User: Which surface of the target does this minibinder cover? The target is a SPOR domain-containing protein from Flammeovirgaceae, and the binder has 63 residues.

Target sequence: MKLTNLFFVFNALMLYALSSSAQSAVVIYNNPNTGKGDYMFRFGMPSKEEAENQAKDQIINLGYEKDFVEVYASTNSKGFGMILRSRYKSTNGLTITVYGASAGCNSIEEAEQKALETLKEKNQDWNANYYDIIQNFFDEPDE

Starting binder: SRYLAVSLRKGDRVRTYRLRSPDGSPIDDEAAARFIRAVLAAPPERVDEIAREFQEAVLARLQ

In silico complex, binder last:
Amino acid sequence: MKLTNLFFVFNALMLYALSSSAQSAVVIYNNPNTGKGDYMFRFGMPSKEEAENQAKDQIINLGYEKDFVEVYASTNSKGFGMILRSRYKSTNGLTITVYGASAGCNSIEEAEQKALETLKEKNQDWNANYYDIIQNFFDEPDE
Amino acid sequence: SRYLAVSLRKGDRVRTYRLRSPDGSPIDDEAAARFIRAVLAAPPERVDEIAREFQEAVLARLQ
């Protein structure tokens, strides 16, 4: 490959990389005192940090206390993301809503598996044997 | 009611497609996967029609 051809290939790859905005994040509100939960996500963002901040700001703007908001998934990668929801009764009889989340996955199946992993990891008292898929997103910058 | 939302970004365009289950019945995972794959595969001019067909199938199943 001649030097001139390599220069064009390198510049084309750099321009392509700069035009790709595929960063996403999922945040979860979970109030342990009430069992209440909600979610927010952003995708197609210019950075992982911007996706996280935008999702946090928007869920807080709905009136949720920021101390109970946590990033469950964030990524610099394009791909699939998923949000799972389940509900269970605590030992005190409180109905608790719980979530799982994933982002930047290569398939729907991977997105579900990783979202289920975060559900179990973040909610160790979760005792139900079912969940619902409530949100999918796919982020692929292209033509 | 219950719903599954799918949000897609391709280039500058973002579209959100929803399957609704008015009576709260779950939308099963296989149906959700078929919906997502069909929307991803569709030509841009046909995607709204394809999404509508999936919604009609969900409603017909509830009848």

Model: It covers a target strand running from D132 to D139, the nearby F41 and F43, and a helical patch bearing I108 and E112. The binder's first strand pairs with that target strand through the backbones of A5, S7 and R9, while its first helix lies alongside. All structures and binding effects discussed here, however plausible, are computed rather than measured. Each trial is compared with the template, meaning the best design so far.

User: Is the effect of Y3K with I36L on affinity positive, negative, or null?

Model: Null, as predicted, so the template stays. Binder Y3 only grazes target Y39 and I134, while I36 rests against target I108 and N136. Leucine keeps position 36 hydrophobic, which may explain the tolerance, but the variant cannot be placed reliably on the target.

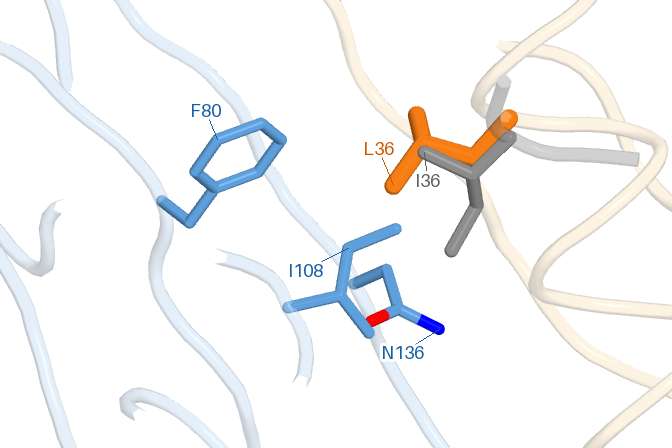
I36L near target F80, I108 and N136, with the old side chain in gray, the new one in orange and target residues in blue. Here and below, any dashes link polar atoms that lie close in one sampled model; only those that persist from model to model count as bonds in the text.

User: Does the L4G, K10P, L40M variant show enhanced affinity over the template?

Model: No, predicted affinity is comparable, and nothing is kept. The binder sits differently: position 4 loses target I133, and position 10 its faint contact with target E140 and D142. Binder M40 meets target F41, F43 and F137 where leucine meets F138, so gains may offset losses.

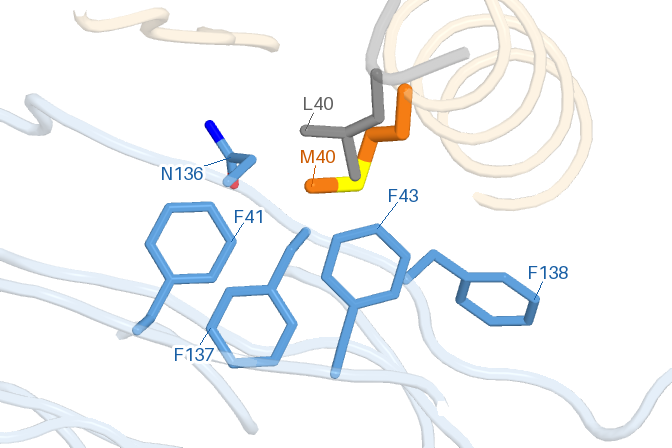
L40M among target F41, F43, F137 and F138, with the old binder overlaid on the new pose.

User: Does the L4Y, R9F variant retain less affinity than the template?

Model: Yes, it is predicted to retain less. In the template, L4 touches target I133, and R9 lies against target F43 and G44, hydrogen-bonds to the S21 backbone and forms a salt bridge with D139. Phenylalanine cannot supply that charge, a plausible cost, but the new pose is uncertain and L4Y may contribute.

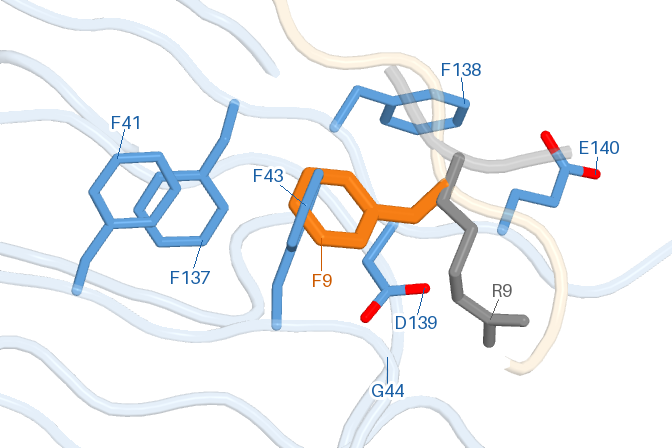
R9F near target F43, G44 and D139, with the variant overlaid on the template's pose.

User: If the L8V, G11W variant were made, would it lose grip on the target?

Model: No, its grip is expected to stay about the same, and the template stands. Binder L8 only brushes target F43 and F138, and the G11 backbone hydrogen-bonds to target D142. With no dependable pose for the variant, the contacts do not explain why bulky tryptophan is tolerated.

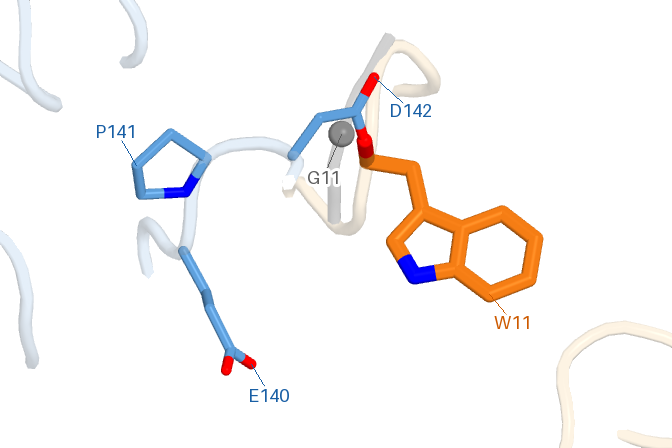
G11W beside target E140, P141 and D142.

User: Do A5P, V6A and R9Q strengthen binding?

Model: No, predicted binding gets weaker. The binder's A5 backbone pairs with target I134 and N136, while V6 makes little contact. Proline lacks the amide hydrogen used in strand pairing, and glutamine at 9 lacks the charge for target D139. Either could matter, though the variant's placement is unresolved.

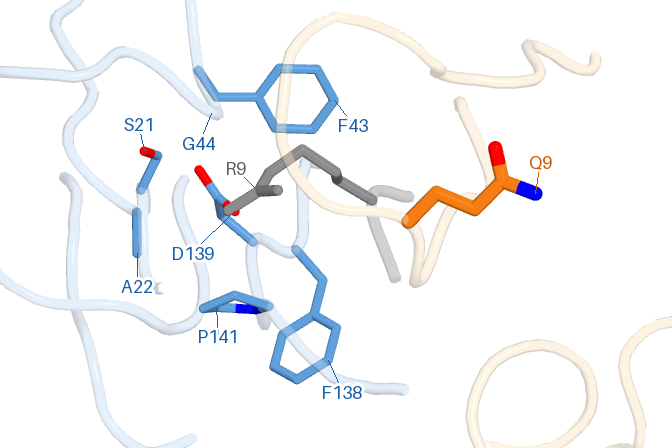
R9Q near target S21, F43 and D139, with the variant overlaid on the template's pose.

User: Say what S7Y with R9F does to the interaction.

Model: It loosens the modelled interaction. The binder's small S7 fits against target F41 and F43 while its backbone pairs with N136 and F138. Tyrosine may crowd that spot, and R9F again removes the charge facing target D139. No trustworthy pose emerges to check either idea.

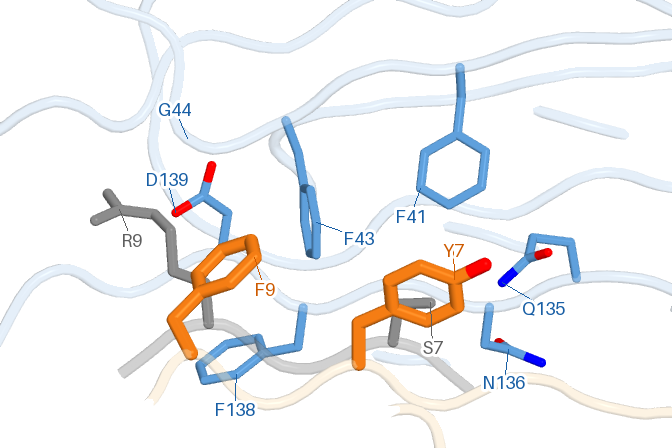
S7Y and R9F near target F41, F43 and D139, with the variant overlaid on the template's pose.

User: Is the effect of R2Y with S7I positive, negative, or null?

Model: Negative for predicted affinity. Tyrosine cannot keep binder R2's salt bridge with target D132, and branched isoleucine may fit poorly against target F41 and F43. The new contacts are uncertain, and this trial alone cannot separate the mutations.

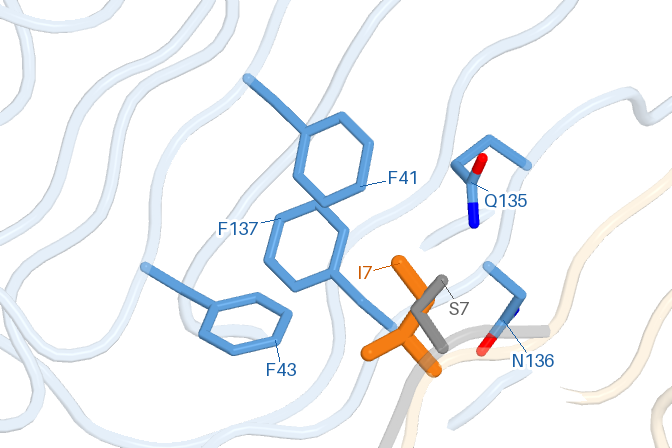
S7I beside target F41, F43 and N136.

User: Does the S7A, G11V variant show enhanced affinity?

Model: No, computed affinity is diminished, and the pose is unclear. Alanine removes the binder's S7 hydroxyl near target F41 and F43, while valine may restrict the backbone that reaches target D142. Since a variant with tryptophan at 11 holds up, suspicion leans toward S7A, where bulk cannot be the problem.

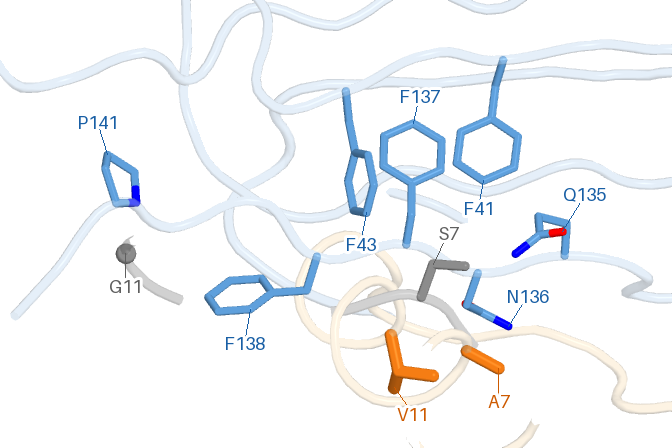
S7A and G11V with target F41, F43, F138 and P141, the variant overlaid on the template's pose.

User: Does the R2Y, Y3F variant retain less affinity than the template?

Model: No, it is predicted to retain about the same, and it is not adopted. Binder position 2 loses its salt bridge to target D132, which binder P26 now touches, and position 3 stays marginal. The bridge looks dispensable, pointing to S7I as the likelier cost in its earlier pairing with R2Y.

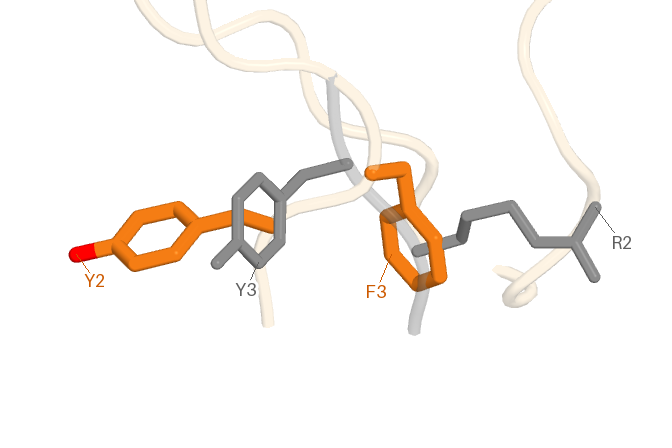
R2Y and Y3F, with the old binder overlaid on the new pose and no target residue close enough to draw.

User: If the S7I, R37A variant were made, would it lose grip?

Model: Yes, its grip is expected to loosen. R37, in the binder's first helix, has no consistent target contact, so isoleucine at the strand-pairing position 7 is again the main suspect. The variant has no reliable pose, and an effect on the helix remains possible.

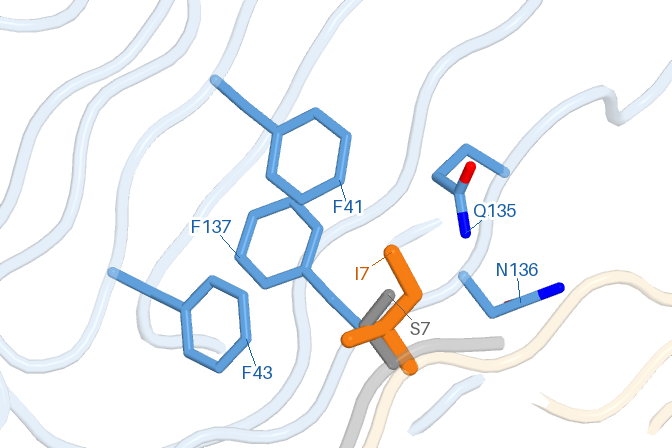
S7I with target F41, F43, Q135 and F137.

User: Do S7F and G11V strengthen binding?

Model: No, modelled binding gets weaker. A ring at binder position 7 might seem suited to target F41 and F43, but the paired strands may leave it no room. Valine could also disturb the backbone bond to target D142, and the variant's geometry is too uncertain to tell.

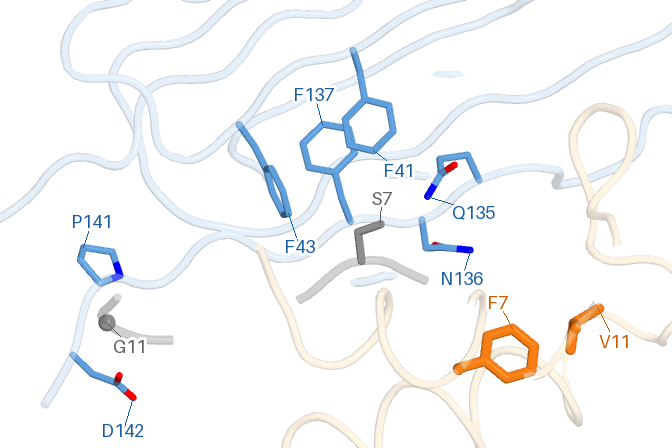
S7F and G11V near target F41, F43 and D142, with the variant overlaid on the template's pose.

User: Say what A5G with L40R does to the interaction.

Model: It is predicted to loosen it. Flexible glycine may destabilize the binder strand where it pairs with target I134 and N136, and arginine puts a charge where binder L40 meets target F138. Both are inferences, as no clear pose results.

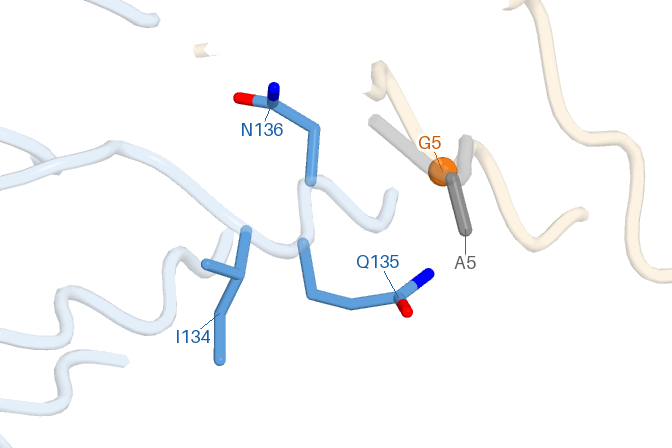
A5G opposite target I134, Q135 and N136.

User: Is the effect of R9F with I36N positive, negative, or null?

Model: Negative, by prediction, so the starting design remains the template. The binder gives up its charge partner for target D139, and polar asparagine replaces the hydrophobic side chain against target I108. Either loss could count, and the new arrangement is undetermined.

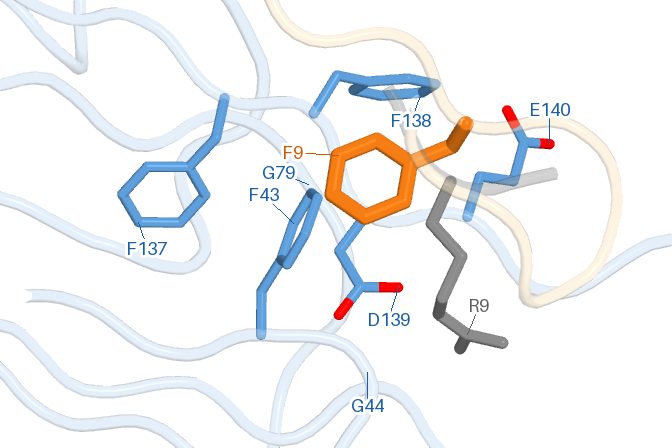
R9F near target F43, D139 and E140, with the variant overlaid on the template's pose.

User: Does the A5R, K10R, D29S variant show enhanced affinity?

Model: Yes, predicted affinity is enhanced, and all three mutations enter the template. In the binder's helix, S29 hydrogen-bonds to target E112, where aspartate puts two negative charges close together. R10 turns a glancing contact with target E140 into a salt bridge, and R5 keeps the backbone pairing. Elsewhere, binder L4 gains target I134 and A33 gains target I108, while S7 loses target F41 and G11 its bond to target D142. Better charge matching is a plausible cause, though no mutation is isolated.

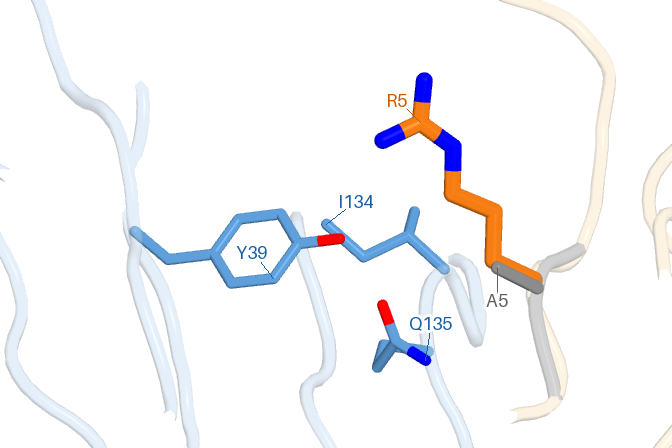
A5R beside target Y39, I134 and Q135.

User: Does the V6I, R9Q, A33V variant retain less affinity than this template?

Model: Yes, it is predicted to retain far less, and it is dropped. Glutamine cannot keep binder R9's salt bridge with target D139, and valine may crowd the spot where A33 meets target I108. Binder V6 only skims target Q135 and N136. The variant has no dependable pose, and each mutation's share is unknown.

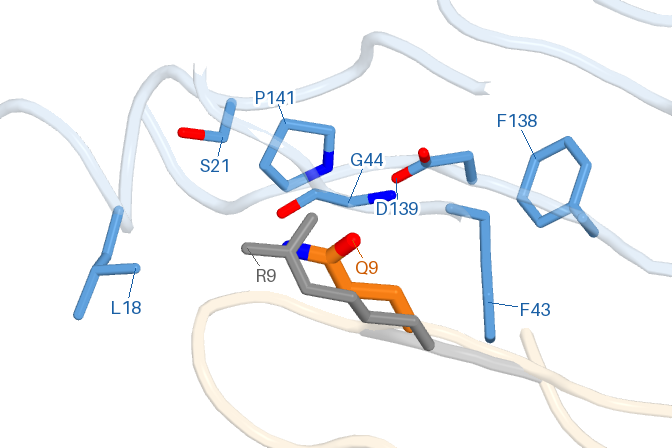
R9Q among target S21, F43, D139 and P141.

User: If the D28T, A32L variant were made, would it lose grip?

Model: No, its grip is expected to tighten, and both mutations join the template. In the binder's helix, L32 settles against target I108 and N136, which alanine hardly reaches, although I36 loses its contact with target N136. Loop position 28 has no lasting target contact before or after. The added packing is the likelier cause, but removing a negative charge could also help.

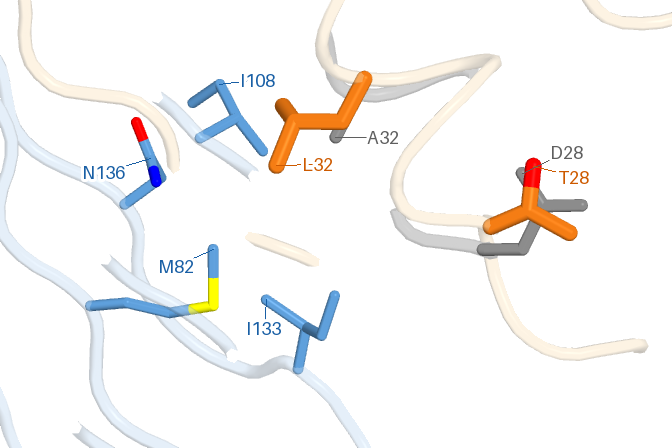
A32L and D28T with target M82, I108, I133 and N136.

User: Do L4V and L40N strengthen binding?

Model: No, predicted binding stays about the same, and neither is kept. Binder V4 holds target I133 and Q135 but loses I134, and N40 scarcely reaches target F138. Binder S7 regains target F41, R9 loses target P141, and L32 shifts from target I108 and N136 to I133. Neither original leucine seems essential.

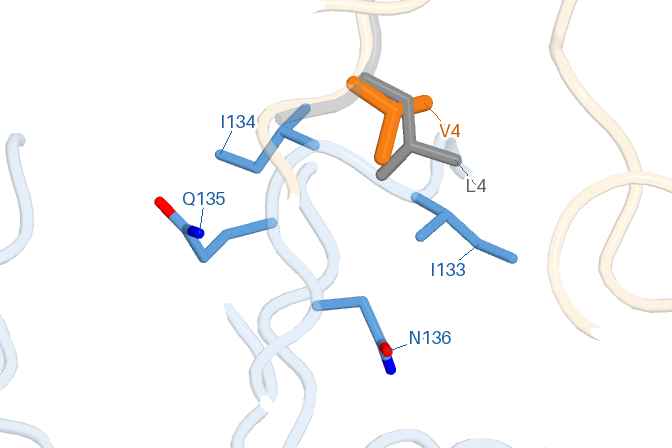
L4V beside target I133, I134 and Q135.

User: Say what R5H with L8I does to the interaction.

Model: It tightens the predicted interaction, and both mutations are carried forward. Binder I8 presses against target F138, which leucine only grazes, and its branched shape generally favors strands. H5 keeps the backbone bonds to target I134, Q135 and N136, while R9 loses target P141. The new packing may explain the gain, but histidine's part cannot be separated.

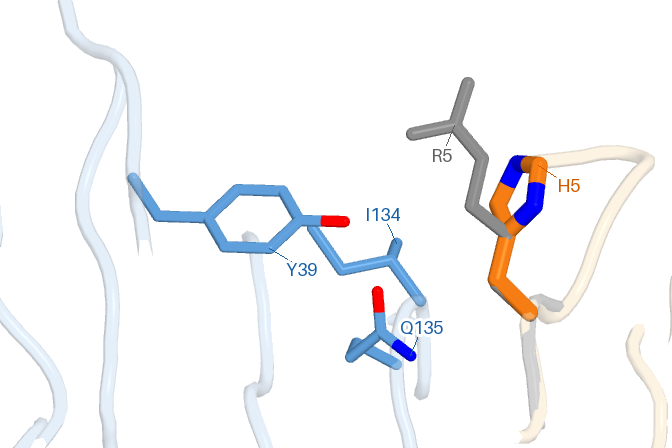
R5H beside target Y39, I134 and Q135.

User: Which design is best overall?

Model: The current template, carrying A5H, L8I, K10R, D28T, D29S and A32L relative to the start. It is predicted to bind far better than the starting design, with a confidently modelled interface.

Final binder: SRYLHVSIRRGDRVRTYRLRSPDGSPITSEALARFIRAVLAAPPERVDEIAREFQEAVLARLQ

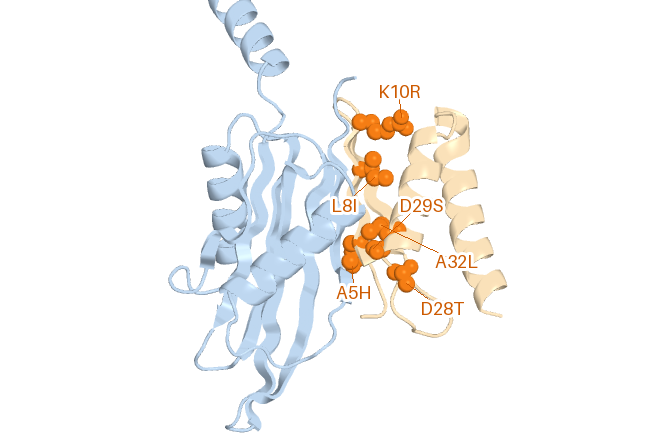
The final complex, with the target in pale blue, the binder in pale orange and side chains that differ from the start as orange spheres.

User: What does this target want from a binder?

Model: The predictions favor a binder strand whose positions 5, 7 and 9 pair with the target backbone from I134 to E140. Position 5 accepts alanine, arginine or histidine. Serine at 7, against target F43, and arginine at 9, bridging to target D139, look most important: every variant replacing either fares worse, though always alongside other mutations.

Around that core, the favored binder has isoleucine at 8 against target F138, arginine at 10 for target E140, and neutral serine at 29 for target E112. Its hydrophobic helix residues L32, A33 and I36 cover target I108. Binder positions 2, 3, 4 and 40 appear more forgiving.

The predictions argue against replacing binder S7 or R9. More tentatively, they disfavor proline or glycine at 5, an acidic residue at 29, valine at 33, asparagine at 36 and arginine at 40.